# Design review: a nanobody against a Wallemia COX assembly protein

The target was the COX assembly mitochondrial protein from Wallemia.

Target sequence: MRILSRREDEEIVKQHKQLGLQHCHHLVQQFAECTTNRTISVLWACRKPHKELNSCLAQFNSEEALDAAKEEYLKKRDF

Starting nanobody, numbered sequentially: QVQLVESGGGLVQAGGSLRLSCAASGRTYSINTMGWFRRAPGKEREFVATIILLLGRTFYTDSVKGRFTISRDHAKNTVSLQMNSLRPEDTAVYYCAAGTDFLGMGPEEDYDYWGQGTRVTVSA

Co-folded model of the target and the binder:
């Protein structure tokens, strides 16, 4: 099977994490606002924005999403 | 398949300092949260500190605030715990943990990978 070089792998991961941050920008802001000036209460007071942001970012940064992006890259690279 | 290796544990007198390090290897791109837990003799493992890598946000259990600092070196996939003003009650085996959850916090279920632990003993 074809494999990615280390540089290709790292670049795909970097790009996908940036896409996630851009797509989920409003949820990042909501979570950052919720956690501001909080201490241990973050663990329960910010659970909803935490879950929403986590769900949004998983579209881009989960193992499944990254594996799919790598497979698509390999298809294009090889033809 | 992530491997975590802790280092830096040892024996130190009360009031002293230690710096723990945790190196991650393997499929490290899937890691989004890293943290430290500890298990004192006869107790359950407890949360100490976490860093959410994507946001750079840190959280600490109350008993270590102002004394411990978690930090990361993104380029080396290394997380460190600077422990200052150590007390005998900080004596424990310290475990590095890493999670694929983007916003893992205090509960152990938020972390998927664990190191073997490094022992810290703080003498009076």
């Amino acid at each position: 099977m074809r494999i990615l070089s280390r540089r290709e792998d790292e670049e795909i991961v970097k790009q996908h994490k940036q896409l996630g941050l851009q797509h989920c920008h409003h949820l990042v802001q909501q979570f950052a606002e919720c956690t501001t000036n909080r201490t241990i209460s973050v663990l329960w007071a910010c659970r909803k924005p935490h879950k929403e942001l986590n769900s949004c970012l998983a579209q881009f940064n989960s193992e499944e999403a990254l594996d799919a992006a790598k497979e698509e890259y390999l298809k294009k690279r090889d033809f | 398949q992530v491997q975590l290796v802790e280092s830096g544990g040892g024996l130190v007198q009360a009031g002293g300092s230690l710096r723990l390090s945790c190196a991650a290897s393997g499929r490290t791109y899937s890691i989004n949260t890293m943290g430290w837990f500890r298990r004192a003799p006869g107790k359950e493992r407890e949360f100490v500190a976490t860093i959410i890598l994507l946001l750079g946000r840190t959280f600490y259990t109350d008993s270590v605030k102002g004394r411990f600092t978690i930090s990361r070196d993104h380029a080396k996939n290394t997380v460190s715990l600077q422990m200052n003003s150590l007390r005998p009650e900080d004596t424990a085996v310290y475990y590095c943990a890493a999670g694929t959850d983007f916003l893992g916090m205090g509960p152990e279920e938020d972390y998927d990978y664990w190191g073997q632990g490094t022992r810290v003993t703080v003498s009076a």

Every structure here was computed, and every binding outcome was inferred from those models rather than measured.

## CDR2 and CDR3 along the target's central helices

The predicted consequence of Phe59→Leu, in the binder's CDR2, was essentially unchanged binding. Neither the starting design nor the variant could be placed reliably on the target, so there were no contacts to compare. The starting design remained the parent, the best design so far and the basis of the next step.

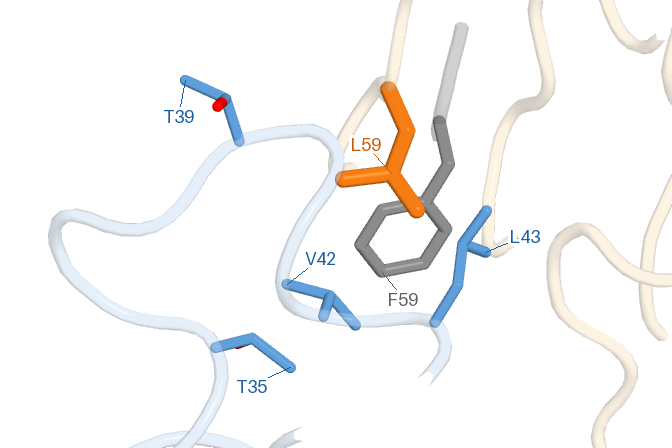
Phe59→Leu, with the old side chain in gray, the new one in orange, and target Thr35, Thr39, Val42 and Leu43 in blue. These views use one predicted model apiece and draw its polar contacts as dashes; the text goes by what most predictions agree on, which may be fewer bonds.

Carrying Met105→Phe in CDR3, the binder was expected to bind much like the parent. Exchanging a flexible side chain for an aromatic ring left the binding mode uncertain, and the substitution was dropped.

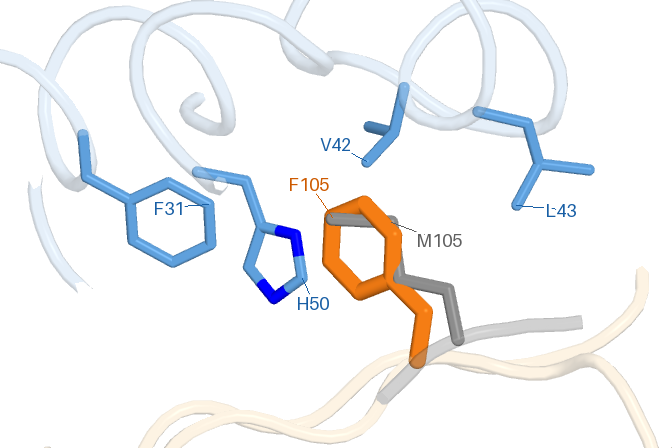
Met105→Phe, with target Phe31, Val42, Leu43 and His50.

Following Phe102→Ala in CDR3, predicted binding was enhanced. The binder now adopted a well-defined pose, in which Ala102 rested against target Leu57 and made a backbone hydrogen bond to target Asn54. The phenyl ring had probably been too bulky to let the loop lie this close to the helix. Ala102 was carried forward.

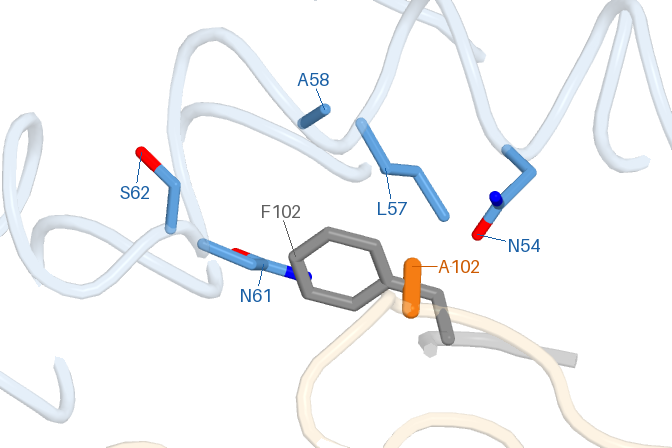
Phe102→Ala, with target Asn54, Leu57, Ala58 and Asn61.

The modelled consequence of Arg57→Asn in CDR2 together with Met105→Tyr was greatly weakened binding. In the parent, Arg57 hydrogen-bonded to target Thr35, and Met105 lay against target Phe31, Leu43 and His50. The variant had no dependable pose. Asparagine may have been too short, or tyrosine too large and polar for that patch, but their effects could not be separated. Neither was kept.

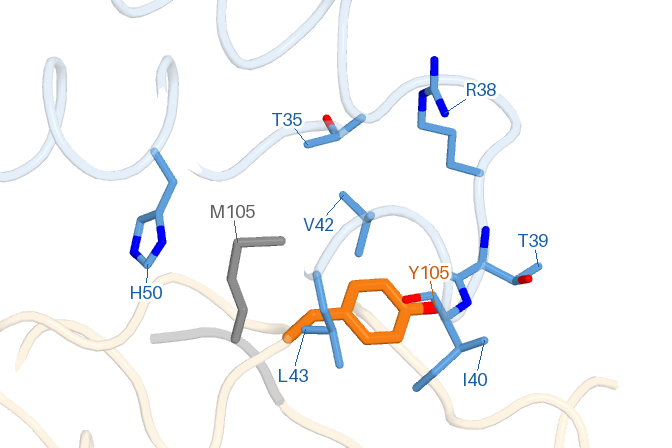
Met105→Tyr laid onto the parent's pose, with target Thr35, Val42, Leu43 and His50.

Carrying Leu103→Ile in CDR3, the binder was predicted to bind better than the parent. Isoleucine preserved the packing against target Phe31, His50, Leu53 and Asn54 and the backbone hydrogen bond to Asn54, and added another to His50. Because it branches nearer the backbone, it may have steadied the loop in a shape suited to both bonds. This variant became the parent.

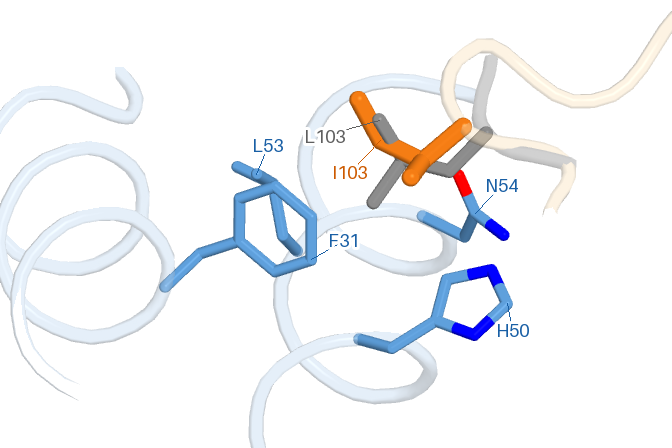
Leu103→Ile, with target Phe31, His50, Leu53 and Asn54.

## CDR1 and the target's outer helices

Following Tyr29→Lys in CDR1, computed binding was reduced. Tyrosine had packed against target Val13, Glu63 and Leu66 and hydrogen-bonded to Glu63 and Asp67. Lysine retained only the Val13 contact and the existing backbone hydrogen bond to target Lys17. Despite the acids nearby, its charge apparently could not replace the ring and hydroxyl, so Tyr29 stayed.

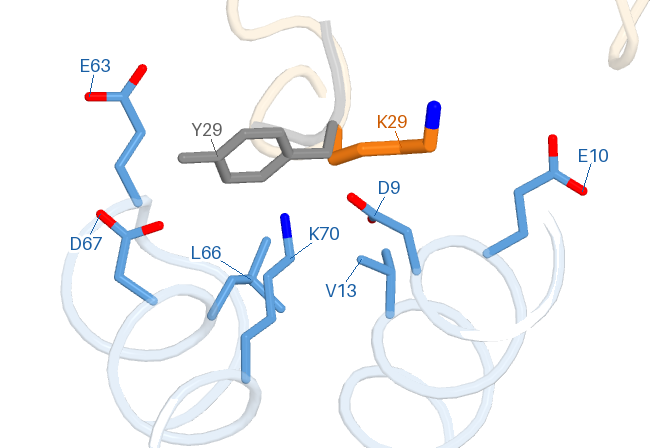
Tyr29→Lys, with target Val13, Glu63, Leu66 and Asp67.

The predicted consequence of combining Tyr29→Leu with Ile103→Thr and Gly104→His in CDR3 was much weaker binding. The variant could no longer be positioned with confidence and was discarded. Leucine lacked the hydroxyl for the target's acids, threonine offered less nonpolar surface to target Phe31 and Leu53, and histidine added bulk where glycine had only grazed target His50. Any of these could have contributed.

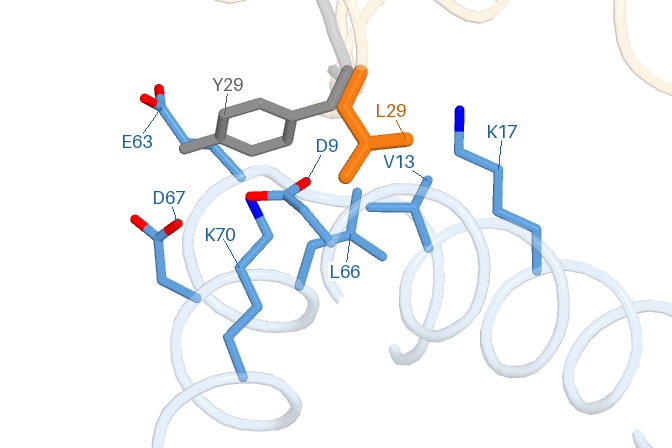
Tyr29→Leu laid onto the parent's pose, with target Val13, Lys17, Glu63 and Asp67.

## CDR3 around target Leu43, His50 and Asn54

Carrying Met105→Leu and Asp110→Glu, the binder was expected to bind better than the parent. Leu105 kept methionine's contacts with target Leu43 and His50 but lost those with Phe31 and Val42, while Glu110, like the aspartate, only brushed target His50. Binder Ser30 also lost its contact with target Glu63. These changes did not explain the gain, and neither substitution was tested alone. Both were carried forward.

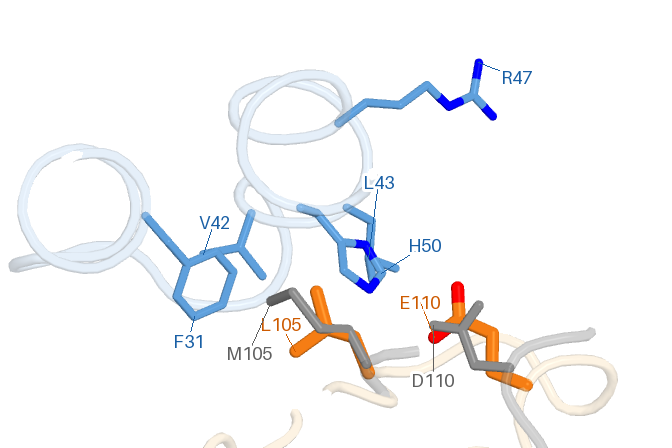
Met105→Leu and Asp110→Glu, with target Phe31, Leu43, Arg47 and His50.

Following Gly106→Tyr, modelled binding was about the same. The new ring packed against target Leu43, which glycine had scarcely reached, and binder Ser30 regained target Glu63. However, binder Leu105 lost its own contact with Leu43, so one contact may simply have replaced another. The parent was retained.

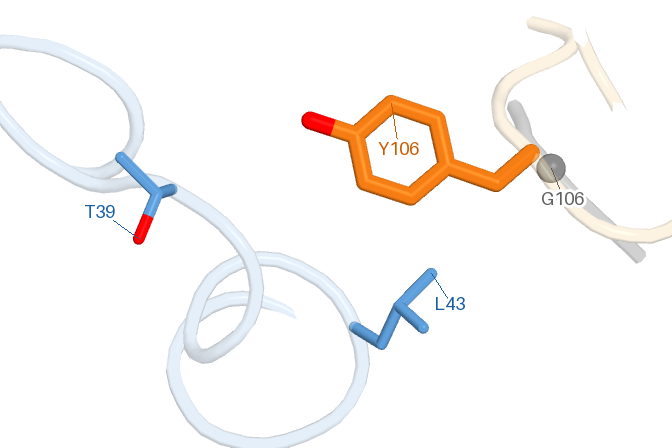
Gly106→Tyr, with target Thr39 and Leu43.

The computed consequence of Asp101→Arg was preserved binding. Both side chains made only marginal contact with target Asn54, which probably explained why even a charge reversal mattered so little. The substitution was not adopted.

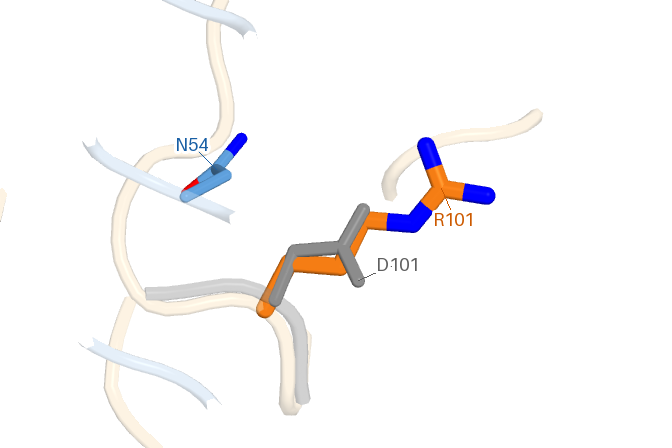
Asp101→Arg, with target Asn54.

Carrying Ile31→Val in CDR1 along with Asp101→Arg and Gly106→Tyr, the binder was predicted to bind like the parent. Binder positions 31 and 101 remained at the fringes of target Lys17 and Asn54, respectively. Tyr106 lay against target Leu43 and hydrogen-bonded to the backbone of target Thr39, but the added contacts brought no net benefit, and the parent stood.

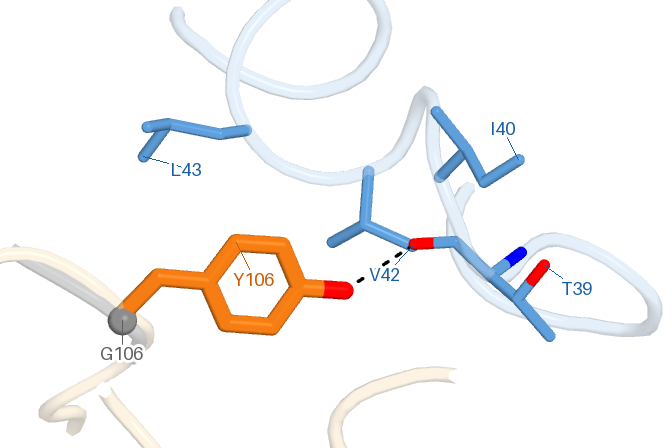
Gly106→Tyr, with target Thr39, Ile40, Val42 and Leu43.

Following Arg57→Leu, Thr100→Leu and Gly106→Tyr, predicted binding was reduced. Binder position 57 exchanged its hydrogen bond to target Thr35 for packing against target Phe31, while position 100 made no lasting contact before or after. Tyr106 bonded to the target's Thr39 backbone and touched Ile40 and Leu43, and binder Leu105 again lost Leu43. Since Tyr106 alone had been neutral, the missing Thr35 bond was a plausible cause, though this step did not isolate it. The variant was dropped.

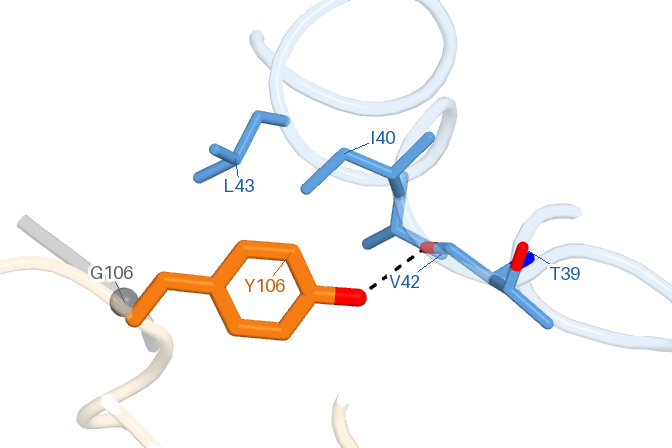
Gly106→Tyr, shown beside target Thr39, Ile40 and Leu43.

## The CDR3 and CDR1 contact patches

The expected consequence of Thr100→Arg with Ile103→Leu was greatly weakened binding. The pose shifted: Leu103 kept target Phe31 and His50 but traded Leu53 and Asn54 for Leu43 and Arg47, losing both backbone hydrogen bonds. Target Asn54 instead bonded with binder Asn32 and formed a backbone hydrogen bond with Arg100. Binder Tyr29 lost its bonds to target Lys17, Glu63 and Asp67. New packing of Tyr29 against target Asn61, and of binder Arg27 against target Glu63, apparently did not compensate. Changes in CDR3 had thus disturbed CDR1 as well, and neither was kept.

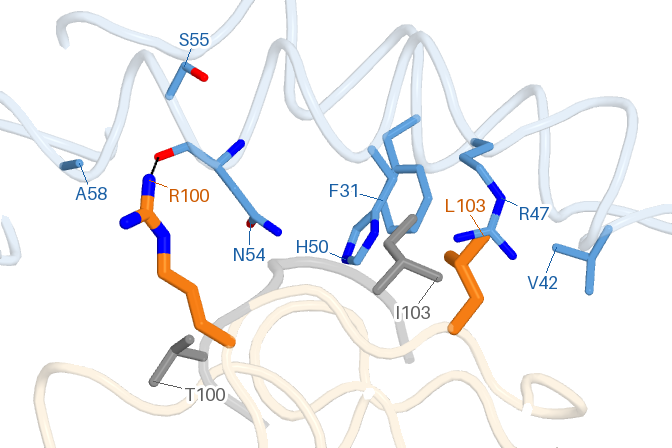
Ile103→Leu and Thr100→Arg, with the parent laid onto the new pose beside target Phe31, Arg47, His50 and Asn54.

Carrying Tyr29→Lys, Ala102→Leu and Ile103→Leu, the binder was predicted to bind far worse than the parent. Lys29 touched only target Glu10 and Val13. Leu102 packed against target Asn54 instead of Leu57, while Leu103 left target Phe31 and picked up Leu57. Both lost their backbone hydrogen bonds to Asn54, and binder Leu54 lost target Leu21. This fitted the idea that position 102 had little room, although Lys29 and Leu103 had each already fared worse than the residues they replaced. The parent was retained.

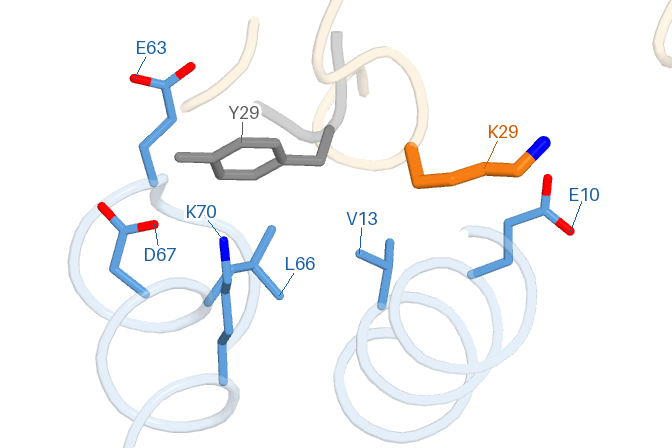
Tyr29→Lys, with target Glu10, Val13, Glu63 and Asp67.

Following Tyr29→Arg, modelled binding was reduced. Arginine formed salt bridges with target Glu63 and Asp67, still packed against Glu63 and Leu66, and kept the backbone bond to Lys17. Binder Ser30 also gained packing and a hydrogen bond with Glu63. Yet the target Val13 contact disappeared, and the new positive charge sat near target Lys70. Lost nonpolar packing and repulsion may have outweighed the salt bridges, and Tyr29 stayed.

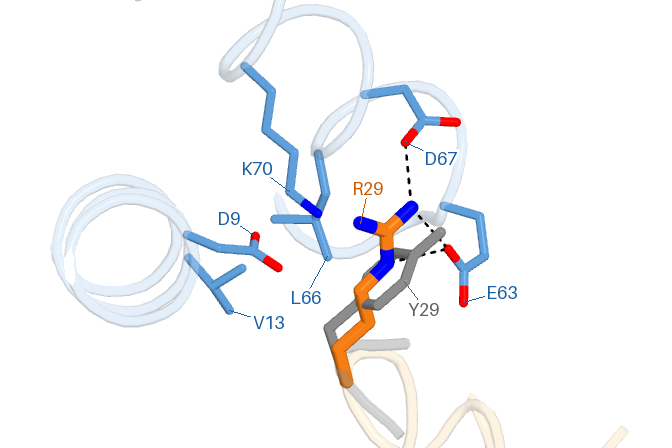
Tyr29→Arg, with target Val13, Glu63, Asp67 and Lys70.

## The target's surface from Thr35 to Leu43

The predicted consequence of Thr100→Leu, Gly104→Ser and Gly106→Tyr was strengthened binding. Tyr106 packed against target Thr39, Ile40 and Leu43 and hydrogen-bonded to the Thr39 backbone, while binder Leu105 gave up Leu43. Positions 100 and 104 had no persistent target contact in either design. Tyrosine alone had not helped, so the gain could be assigned only to the combination; replacing two glycines may have stiffened the loop. All three substitutions were carried forward.

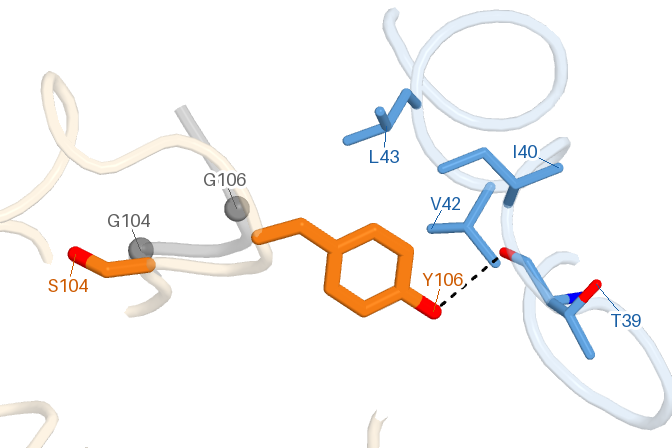
Gly106→Tyr and Gly104→Ser, with target Thr39, Ile40, Val42 and Leu43.

Carrying Arg57→Gly, the binder was expected to bind worse than the parent. The hydrogen bond to target Thr35 vanished, and glycine made no stable contact in its place. Binder Leu55 gained target Leu21, but binder Ile52 lost target Phe31 and binder Ile31 lost a backbone hydrogen bond to target Lys17. Arginine may therefore have helped seat the neighbouring residues as well, and it was retained.

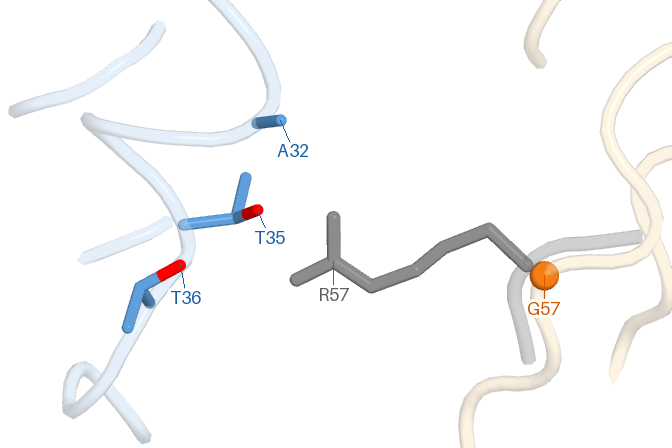
Arg57→Gly, with target Ala32, Thr35 and Thr36.

## The whole interface

The best design overall carried Thr100→Leu, Phe102→Ala, Leu103→Ile, Gly104→Ser, Met105→Leu, Gly106→Tyr and Asp110→Glu, all in CDR3. It had a confidently modelled interface and was predicted to bind far better than the starting nanobody.

Final sequence: QVQLVESGGGLVQAGGSLRLSCAASGRTYSINTMGWFRRAPGKEREFVATIILLLGRTFYTDSVKGRFTISRDHAKNTVSLQMNSLRPEDTAVYYCAAGLDAISLYPEEEYDYWGQGTRVTVSA

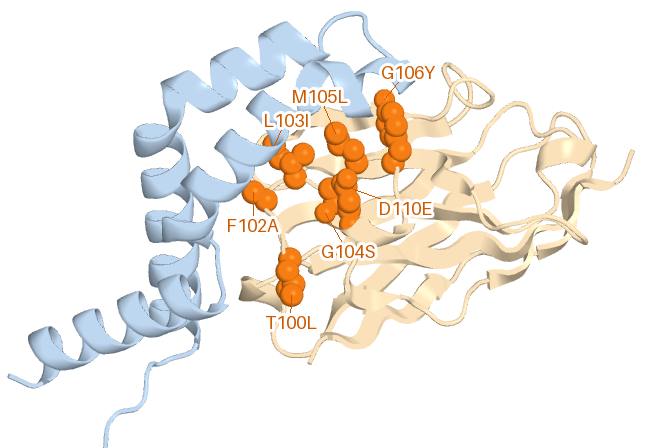
The final complex, with the target in pale blue, the binder in pale orange and side chains that differ from the start as orange spheres.

In CDR3, the predictions favored a small alanine at 102 against target Leu57, and isoleucine at 103 against target Phe31, His50 and Leu53, with backbone hydrogen bonds to His50 and Asn54. These were the only gains traced to single substitutions. Leu105, which finally lay against target Phe31 and His50, and Tyr106, which covered target Thr39, Ile40 and Leu43, were favored only within combinations. Binder position 101 accepted either charge.

In CDR1, the models preferred tyrosine at 29, whose ring and hydroxyl suited both the nonpolar target residues Val13 and Leu66 and the acidic Asp67. Binder Arg27 supplied salt bridges to target Glu63 and Asp67, while binder Ile31 and Asn32 hydrogen-bonded to target Lys17. In CDR2, the models favored a long hydrogen-bond donor, Arg57, reaching target Thr35. Around it, the binder's hydrophobic Ile52, Leu54, Leu55 and Phe59 covered a surface that included target Leu21, Val28 and Phe31.

The predictions argued against bulk at binder position 102, replacing isoleucine at 103, shortening Arg57, and exchanging Tyr29 for a positive side chain merely because the target offered acids nearby.